Student: What is the target, and where does the binder sit?

Tutor: It is a bacterial protein containing a ferrous iron transporter FeoA-like domain. The site centers on a strand running into a loop, flanked by helices and other loops.

Student: These are the starting sequences, each numbered sequentially rather than by an antibody scheme.

Target: MSLFEGEKGNCYEVKGLYVEEGITRRLQALGLNDGTVITVLNRKKNGALIIRVRGTRLAIGKHISQGIEVEEKSNEK

Nanobody: EVQLVESGGGLVQPGGSLRLSCAASGRTDSLRVMAWFRQAPGQEREFVAGIRLSDGRLLYADSVRGRFTNSRDNSKNTLYLQMNSLRAEDTAVYYCAAIGKSRRGATLAPSHFDYWGQGTLVTVSS

Predicted starting complex, target first:
Amino acid sequence: MSLFEGEKGNCYEVKGLYVEEGITRRLQALGLNDGTVITVLNRKKNGALIIRVRGTRLAIGKHISQGIEVEEKSNEK
Amino acid sequence: EVQLVESGGGLVQPGGSLRLSCAASGRTDSLRVMAWFRQAPGQEREFVAGIRLSDGRLLYADSVRGRFTNSRDNSKNTLYLQMNSLRAEDTAVYYCAAIGKSRRGATLAPSHFDYWGQGTLVTVSS
């Protein structure tokens, strides 16, 4: 599934980055690599997602979030 | 266990059109992404167009956006690249490539593609 389809409050694991090379480099520099856990915090009216990655909050638009392939993580203790 | 075979290359005049085909065979249910790359003489392979197989999401290099269209016939495991408004700078060997479902952390970098075809030559010349 893509991160764009992610639901508020759920956690996702990064499986791949299928966006333009410059965007890929930026996302990797922000810590989005294989196995990185993303928490979806909110969704704005314009379609942007607010996510948490390694303790940092990020806003990402539809084009980018549609290009991030993820797998839903089971809720963990 | 996946083979990719390109076809449809040839000589075409500037402004012309050409359609490339990539036939995939073998364990094609093991694929996550299919894409076209091209390589001009003396250049690195560059990403042209890709499709994520799970949802059909398309991505194009800026140099071809609006001129090239990627599409897929799922029943025949065939990826097509429709190339319109061709220019001399589009002259290259075009490769079909795919990323397998088992690869972790893949991007659209050429080194992340698990399967490659042998290429088909496209020449745009007057």
């Amino acid at each position: 599934m893509s991160l764009f389809e992610g639901e508020k409050g759920n956690c996702y694991e990064v499986k791949g980055l299928y966006v333009e090379e410059g965007i890929t480099r930026r996302l990797q520099a922000l810590g989005l690599n294989d196995g990185t856990v993303i928490t979806v915090l909110n969704r704005k009216k314009n379609g942007a997602l607010i996510i948490r990655v390694r303790g940092t909050r990020l806003a990402i638009g539809k084009h980018i979030s549609q290009g991030i392939e993820v797998e839903e993580k089971s809720n963990e203790k | 266990e996946v083979q990719l075979v390109e076809s449809g290359g040839g000589l075409v005049q500037p402004g012309g059109s050409l359609r490339l085909s990539c036939a995939a065979s073998g364990r094609t249910d093991s694929l996550r992404v299919m894409a076209w790359f091209r390589q001009a003489p003396g250049q690195e392979r560059e990403f042209v167009a890709g499709i994520r197989l799970s949802d059909g999401r398309l991505l194009y290099a800026d140099s071809v956006r609006g001129r090239f269209t990627n599409s897929r016939d799922n029943s025949k495991n065939t990826l097509y690249l429709q190339m319109n408004s061709l220019r001399a700078e589009d002259t290259a060997v075009y490769y079909c490539a795919a990323i397998g479902k088992s690869r972790r952390g893949a991007t659209l970098a050429p080194s992340h593609f698990d399967y490659w075809g042998q290429g088909t030559l496209v020449t745009v010349s007057s």

How do they meet?

Tutor: All structures and outcomes here are computed, and none is measured. The binder's R32, V33, R52, A106 and L108 gather around target Y18. Its CDR3 backbone hydrogen-bonds to target K15 and L17, while its arginines form salt bridges with target E13, E20, D34 and E69. Each step is compared with the baseline, the best design so far.

Student: What does R57→K in the binder's CDR2 do?

Tutor: It is expected to reduce affinity. Arginine hydrogen-bonds to the backbone of target Y18 and H63, whereas lysine only rests against Q66. Binder R65 also loses its salt bridge to target E20. We keep arginine.

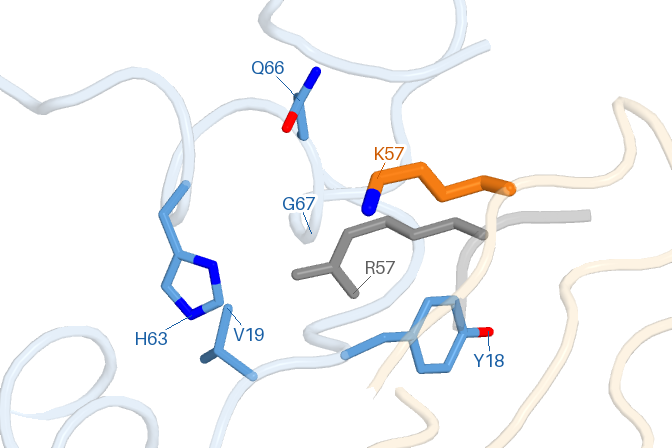
R57→K near target Y18, H63 and Q66, with the old side chain gray, the new one orange and target residues blue. Each close-up shows one of several predicted models, with close polar atoms joined by dashes; some don't hold up in repeat predictions, and the text doesn't count them.

Student: And V33→Y, in CDR1?

Tutor: Predicted affinity is higher, so Y33 enters the baseline. Both residues lean on target Y18, but a ring may cover it better. The gain comes despite lost salt bridges from binder R32 to target E69 and binder R104 to target D34.

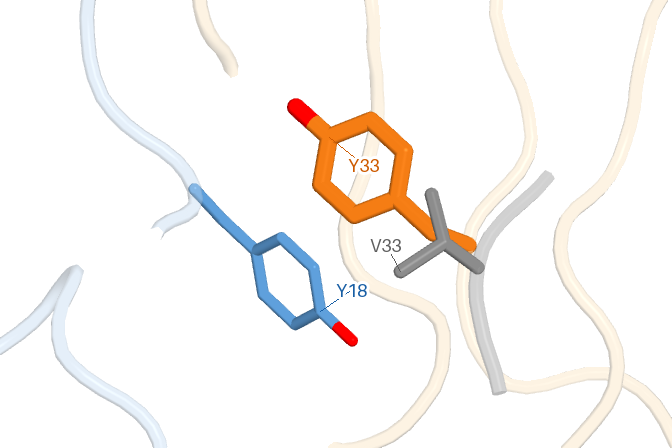
V33→Y beside target Y18.

Student: How about Y33→F?

Tutor: That is predicted to diminish binding sharply. Phenylalanine still meets target Y18, so the contacts don't explain it. The missing hydroxyl presumably matters, although it has no steady hydrogen bond to the target in the baseline.

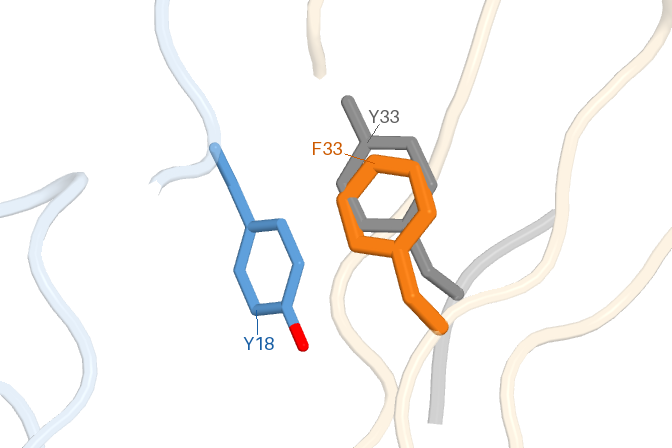
Y33→F next to target Y18.

Student: What happens with Y33→L?

Tutor: It is far inferior by the score. Leucine also touches target Y18, but binder R52 loses its hydrogen bond to the target's Q66 backbone, and binder L59 leaves target V19 and E20. Binder R32 regains its salt bridge, yet tyrosine stays.

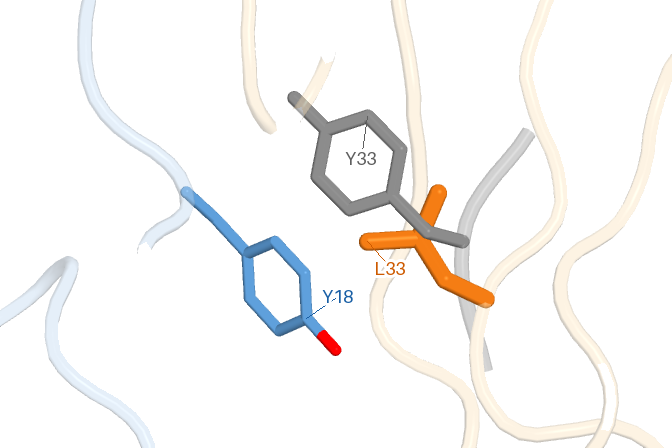
Y33→L with target Y18.

Student: And L108→K, in CDR3?

Tutor: This is expected to hurt badly. Lysine leaves target Y18 to hydrogen-bond with T24 and the V19 backbone. Meanwhile, binder G105 and A106 lose their backbone hydrogen bonds to target K15, L17 and D34. The new polar contacts seem to come at the cost of the loop's anchoring.

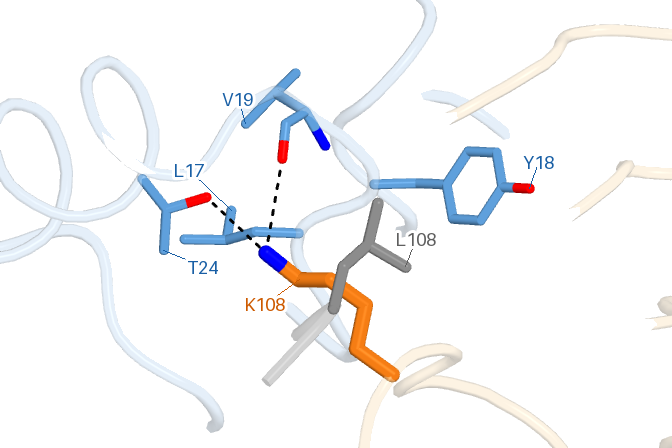
L108→K among target L17, Y18, V19 and T24.

Student: What about S54→R, in CDR2?

Tutor: It is predicted to boost binding and is carried forward. Serine has no lasting contact with the target. Arginine reaches far enough to lie against target M1 and form a salt bridge with E69, which plausibly accounts for the gain.

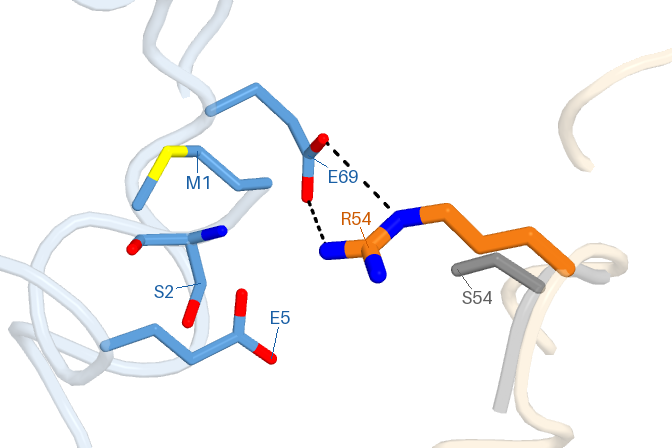
S54→R near target M1 and E69.

Student: With R54 in place, what does the reversal Y33→V do?

Tutor: Predicted affinity is lower. Valine still touches target Y18, and binder R32 and A106 join it there, but these extra contacts apparently cannot replace tyrosine.

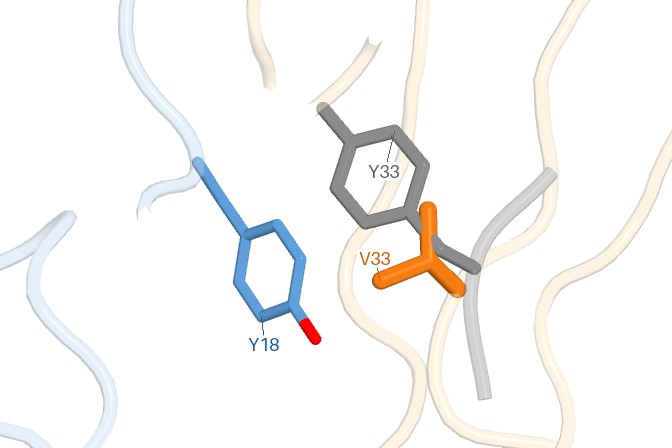
Y33→V alongside target Y18.

Student: And R54→K?

Tutor: That is expected to hurt, so R54 remains. Lysine holds neither target M1 nor E69, and binder R52 loses its hydrogen bond to the target's Q66 backbone. Charge alone seems insufficient: arginine's longer reach and broad tip probably count too.

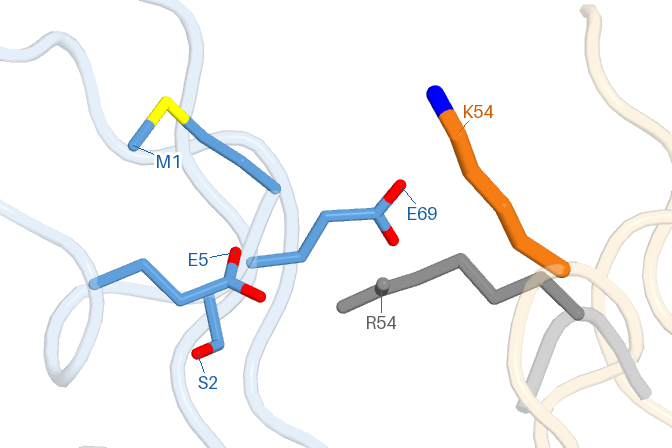
R54→K near target M1 and E69.

Student: How does G105→F in CDR3 fare?

Tutor: It is expected to enhance affinity, and F105 joins the baseline. Glycine offers only a backbone hydrogen bond to target K15. Phenylalanine nestles against target V14, K15, G16, L17, N33 and D34, while binder A106 takes over the bond to K15. The ring likely fills space that glycine leaves empty.

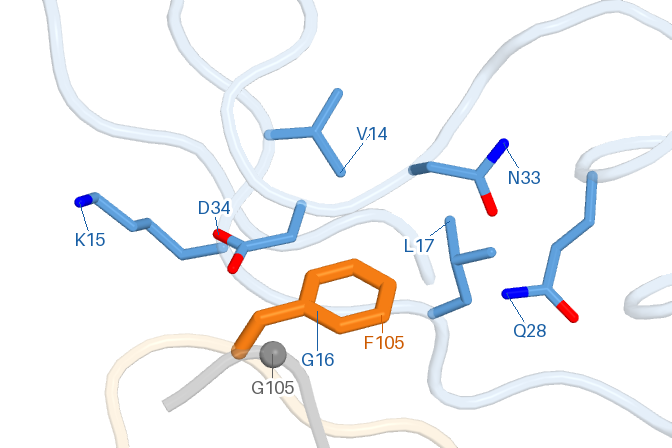
G105→F amid target V14, K15, G16, L17, N33 and D34.

Student: What about R57→H?

Tutor: Predicted affinity is about the same, and we retain arginine. Histidine only grazes target Q66 and gives up the hydrogen bonds to the Y18 and H63 backbone. Those bonds thus seem dispensable, and their loss alone cannot explain the lysine result.

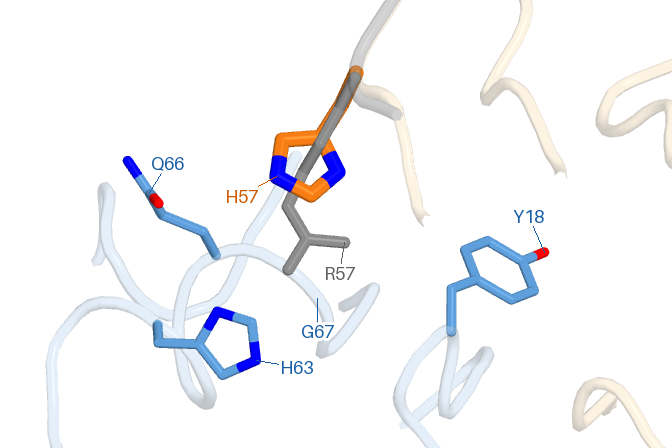
R57→H near target Y18, H63 and Q66.

Student: And F105→D?

Tutor: It is predicted to diminish binding greatly. Of the ring's partners, aspartate keeps only target D34, which shares its charge. Binder A106 also loses its hydrogen bond to target K15. A small, charged side chain appears ill suited to this patch.

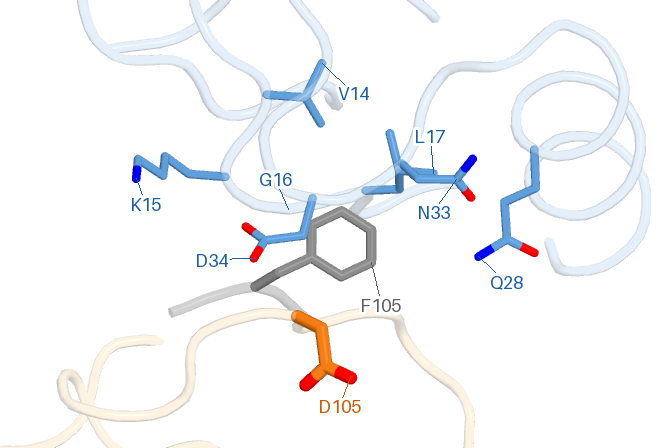
F105→D among target V14, K15, L17 and D34.

Student: What comes of L108→R?

Tutor: It is inferior by the score. Arginine abandons target Y18 for E20 and E21, without forming a salt bridge, and binder R52 also slips off Y18. As with lysine, a long, charged side chain seems to sacrifice useful nonpolar contact.

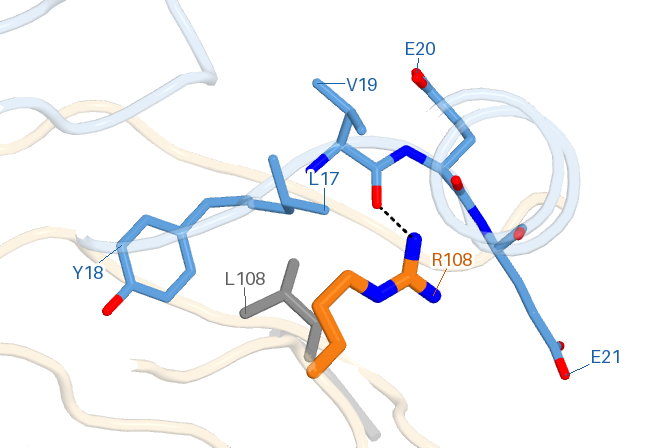
L108→R near target Y18, E20 and E21.

Student: And L108→Y?

Tutor: The change is expected to reduce affinity, so leucine stays. Tyrosine keeps touching target Y18, and binder Y33 gains a hydrogen bond to target E69, but binder R52 again loses Y18. Perhaps the bulkier ring disturbs the arrangement there.

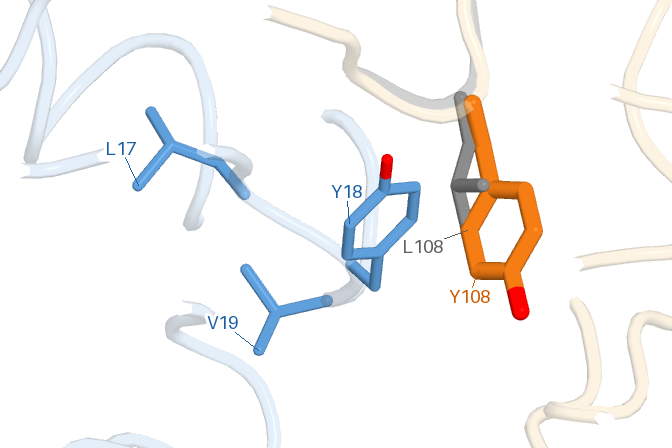
L108→Y beside target L17, Y18 and V19.

Student: What does Y33→M do?

Tutor: Predicted affinity is much lower. Methionine reaches target Y18, but binder R57 loses its hydrogen bond to that residue's backbone, and binder L59 shifts from target V19 and E20 to Y18. Merely touching Y18 is evidently not enough at this position.

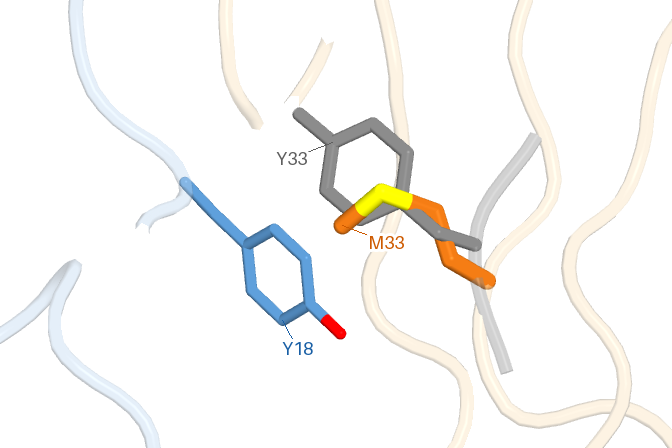
Y33→M against target Y18.

Student: How about R52→Y, in CDR2?

Tutor: It is about level by the score, and the baseline stands. Tyrosine keeps contact with target Y18 and E69, replacing the E69 salt bridge with a hydrogen bond and dropping the bond to Q66. Binder R32 displaces R54 as a salt-bridge partner of target E69, so the gains and losses may cancel.

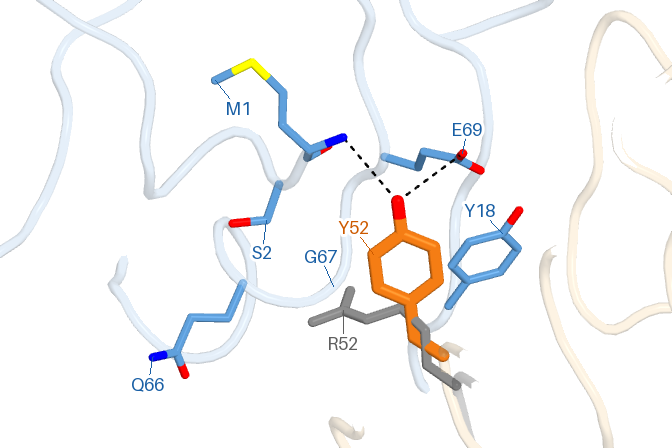
R52→Y near target Y18, Q66 and E69.

Student: And T107→V, in CDR3?

Tutor: It is expected to make little difference, so threonine remains. These similarly shaped residues both sit against target L17 and T24, suggesting that shape matters more here than the hydroxyl.

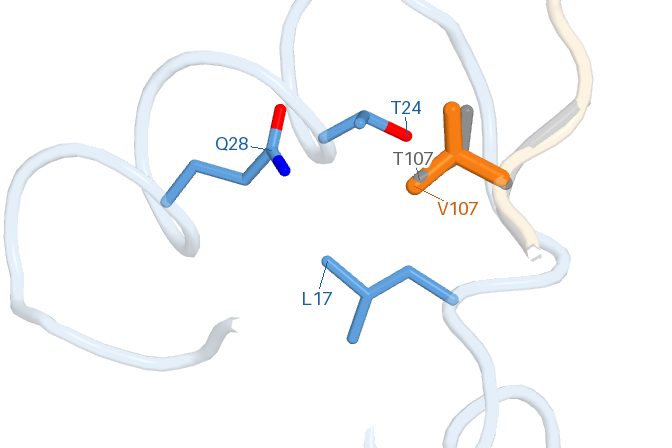
T107→V beside target L17 and T24.

Student: Which design is best overall?

Tutor: The one carrying V33→Y/S54→R/G105→F. Its predicted affinity is far higher than the starting design's, and its interface is modelled with confidence.

Final sequence: EVQLVESGGGLVQPGGSLRLSCAASGRTDSLRYMAWFRQAPGQEREFVAGIRLRDGRLLYADSVRGRFTNSRDNSKNTLYLQMNSLRAEDTAVYYCAAIGKSRRFATLAPSHFDYWGQGTLVTVSS

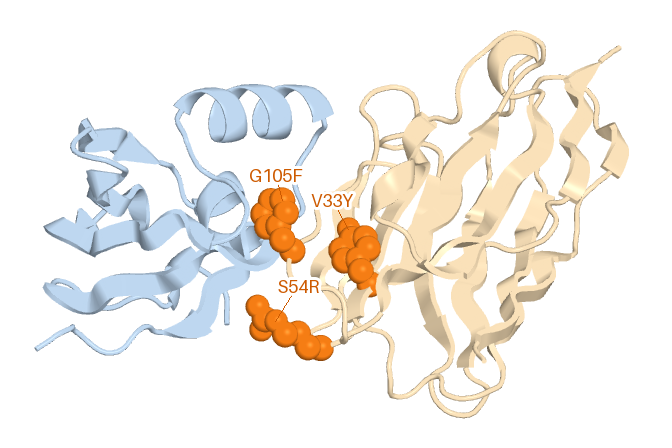
The whole final complex, with the target pale blue, the binder pale orange and the changed side chains as orange spheres.

Student: So what does this target want from a binder?

Tutor: The predictions favor surrounding target Y18 with tyrosine at binder position 33, leucine at 108, and arginine or tyrosine at 52. They favor phenylalanine at 105, covering target V14 to L17 along with N33 and D34, while binder A106 hydrogen-bonds to the K15 and L17 backbone. They also favor arginine at 54, reaching target M1 and E69. Position 57 accepts arginine or histidine, and 107 accepts threonine or valine. Binder L59 and R65 cover target V19 and E20, though neither is varied here.

The predictions disfavor purely nonpolar replacements for Y33, lysine at 54 or 57, aspartate at 105, and lysine, arginine or tyrosine at 108. They also discourage judging a side chain by its own contacts alone, since one that gains hydrogen bonds can cost its neighbors theirs.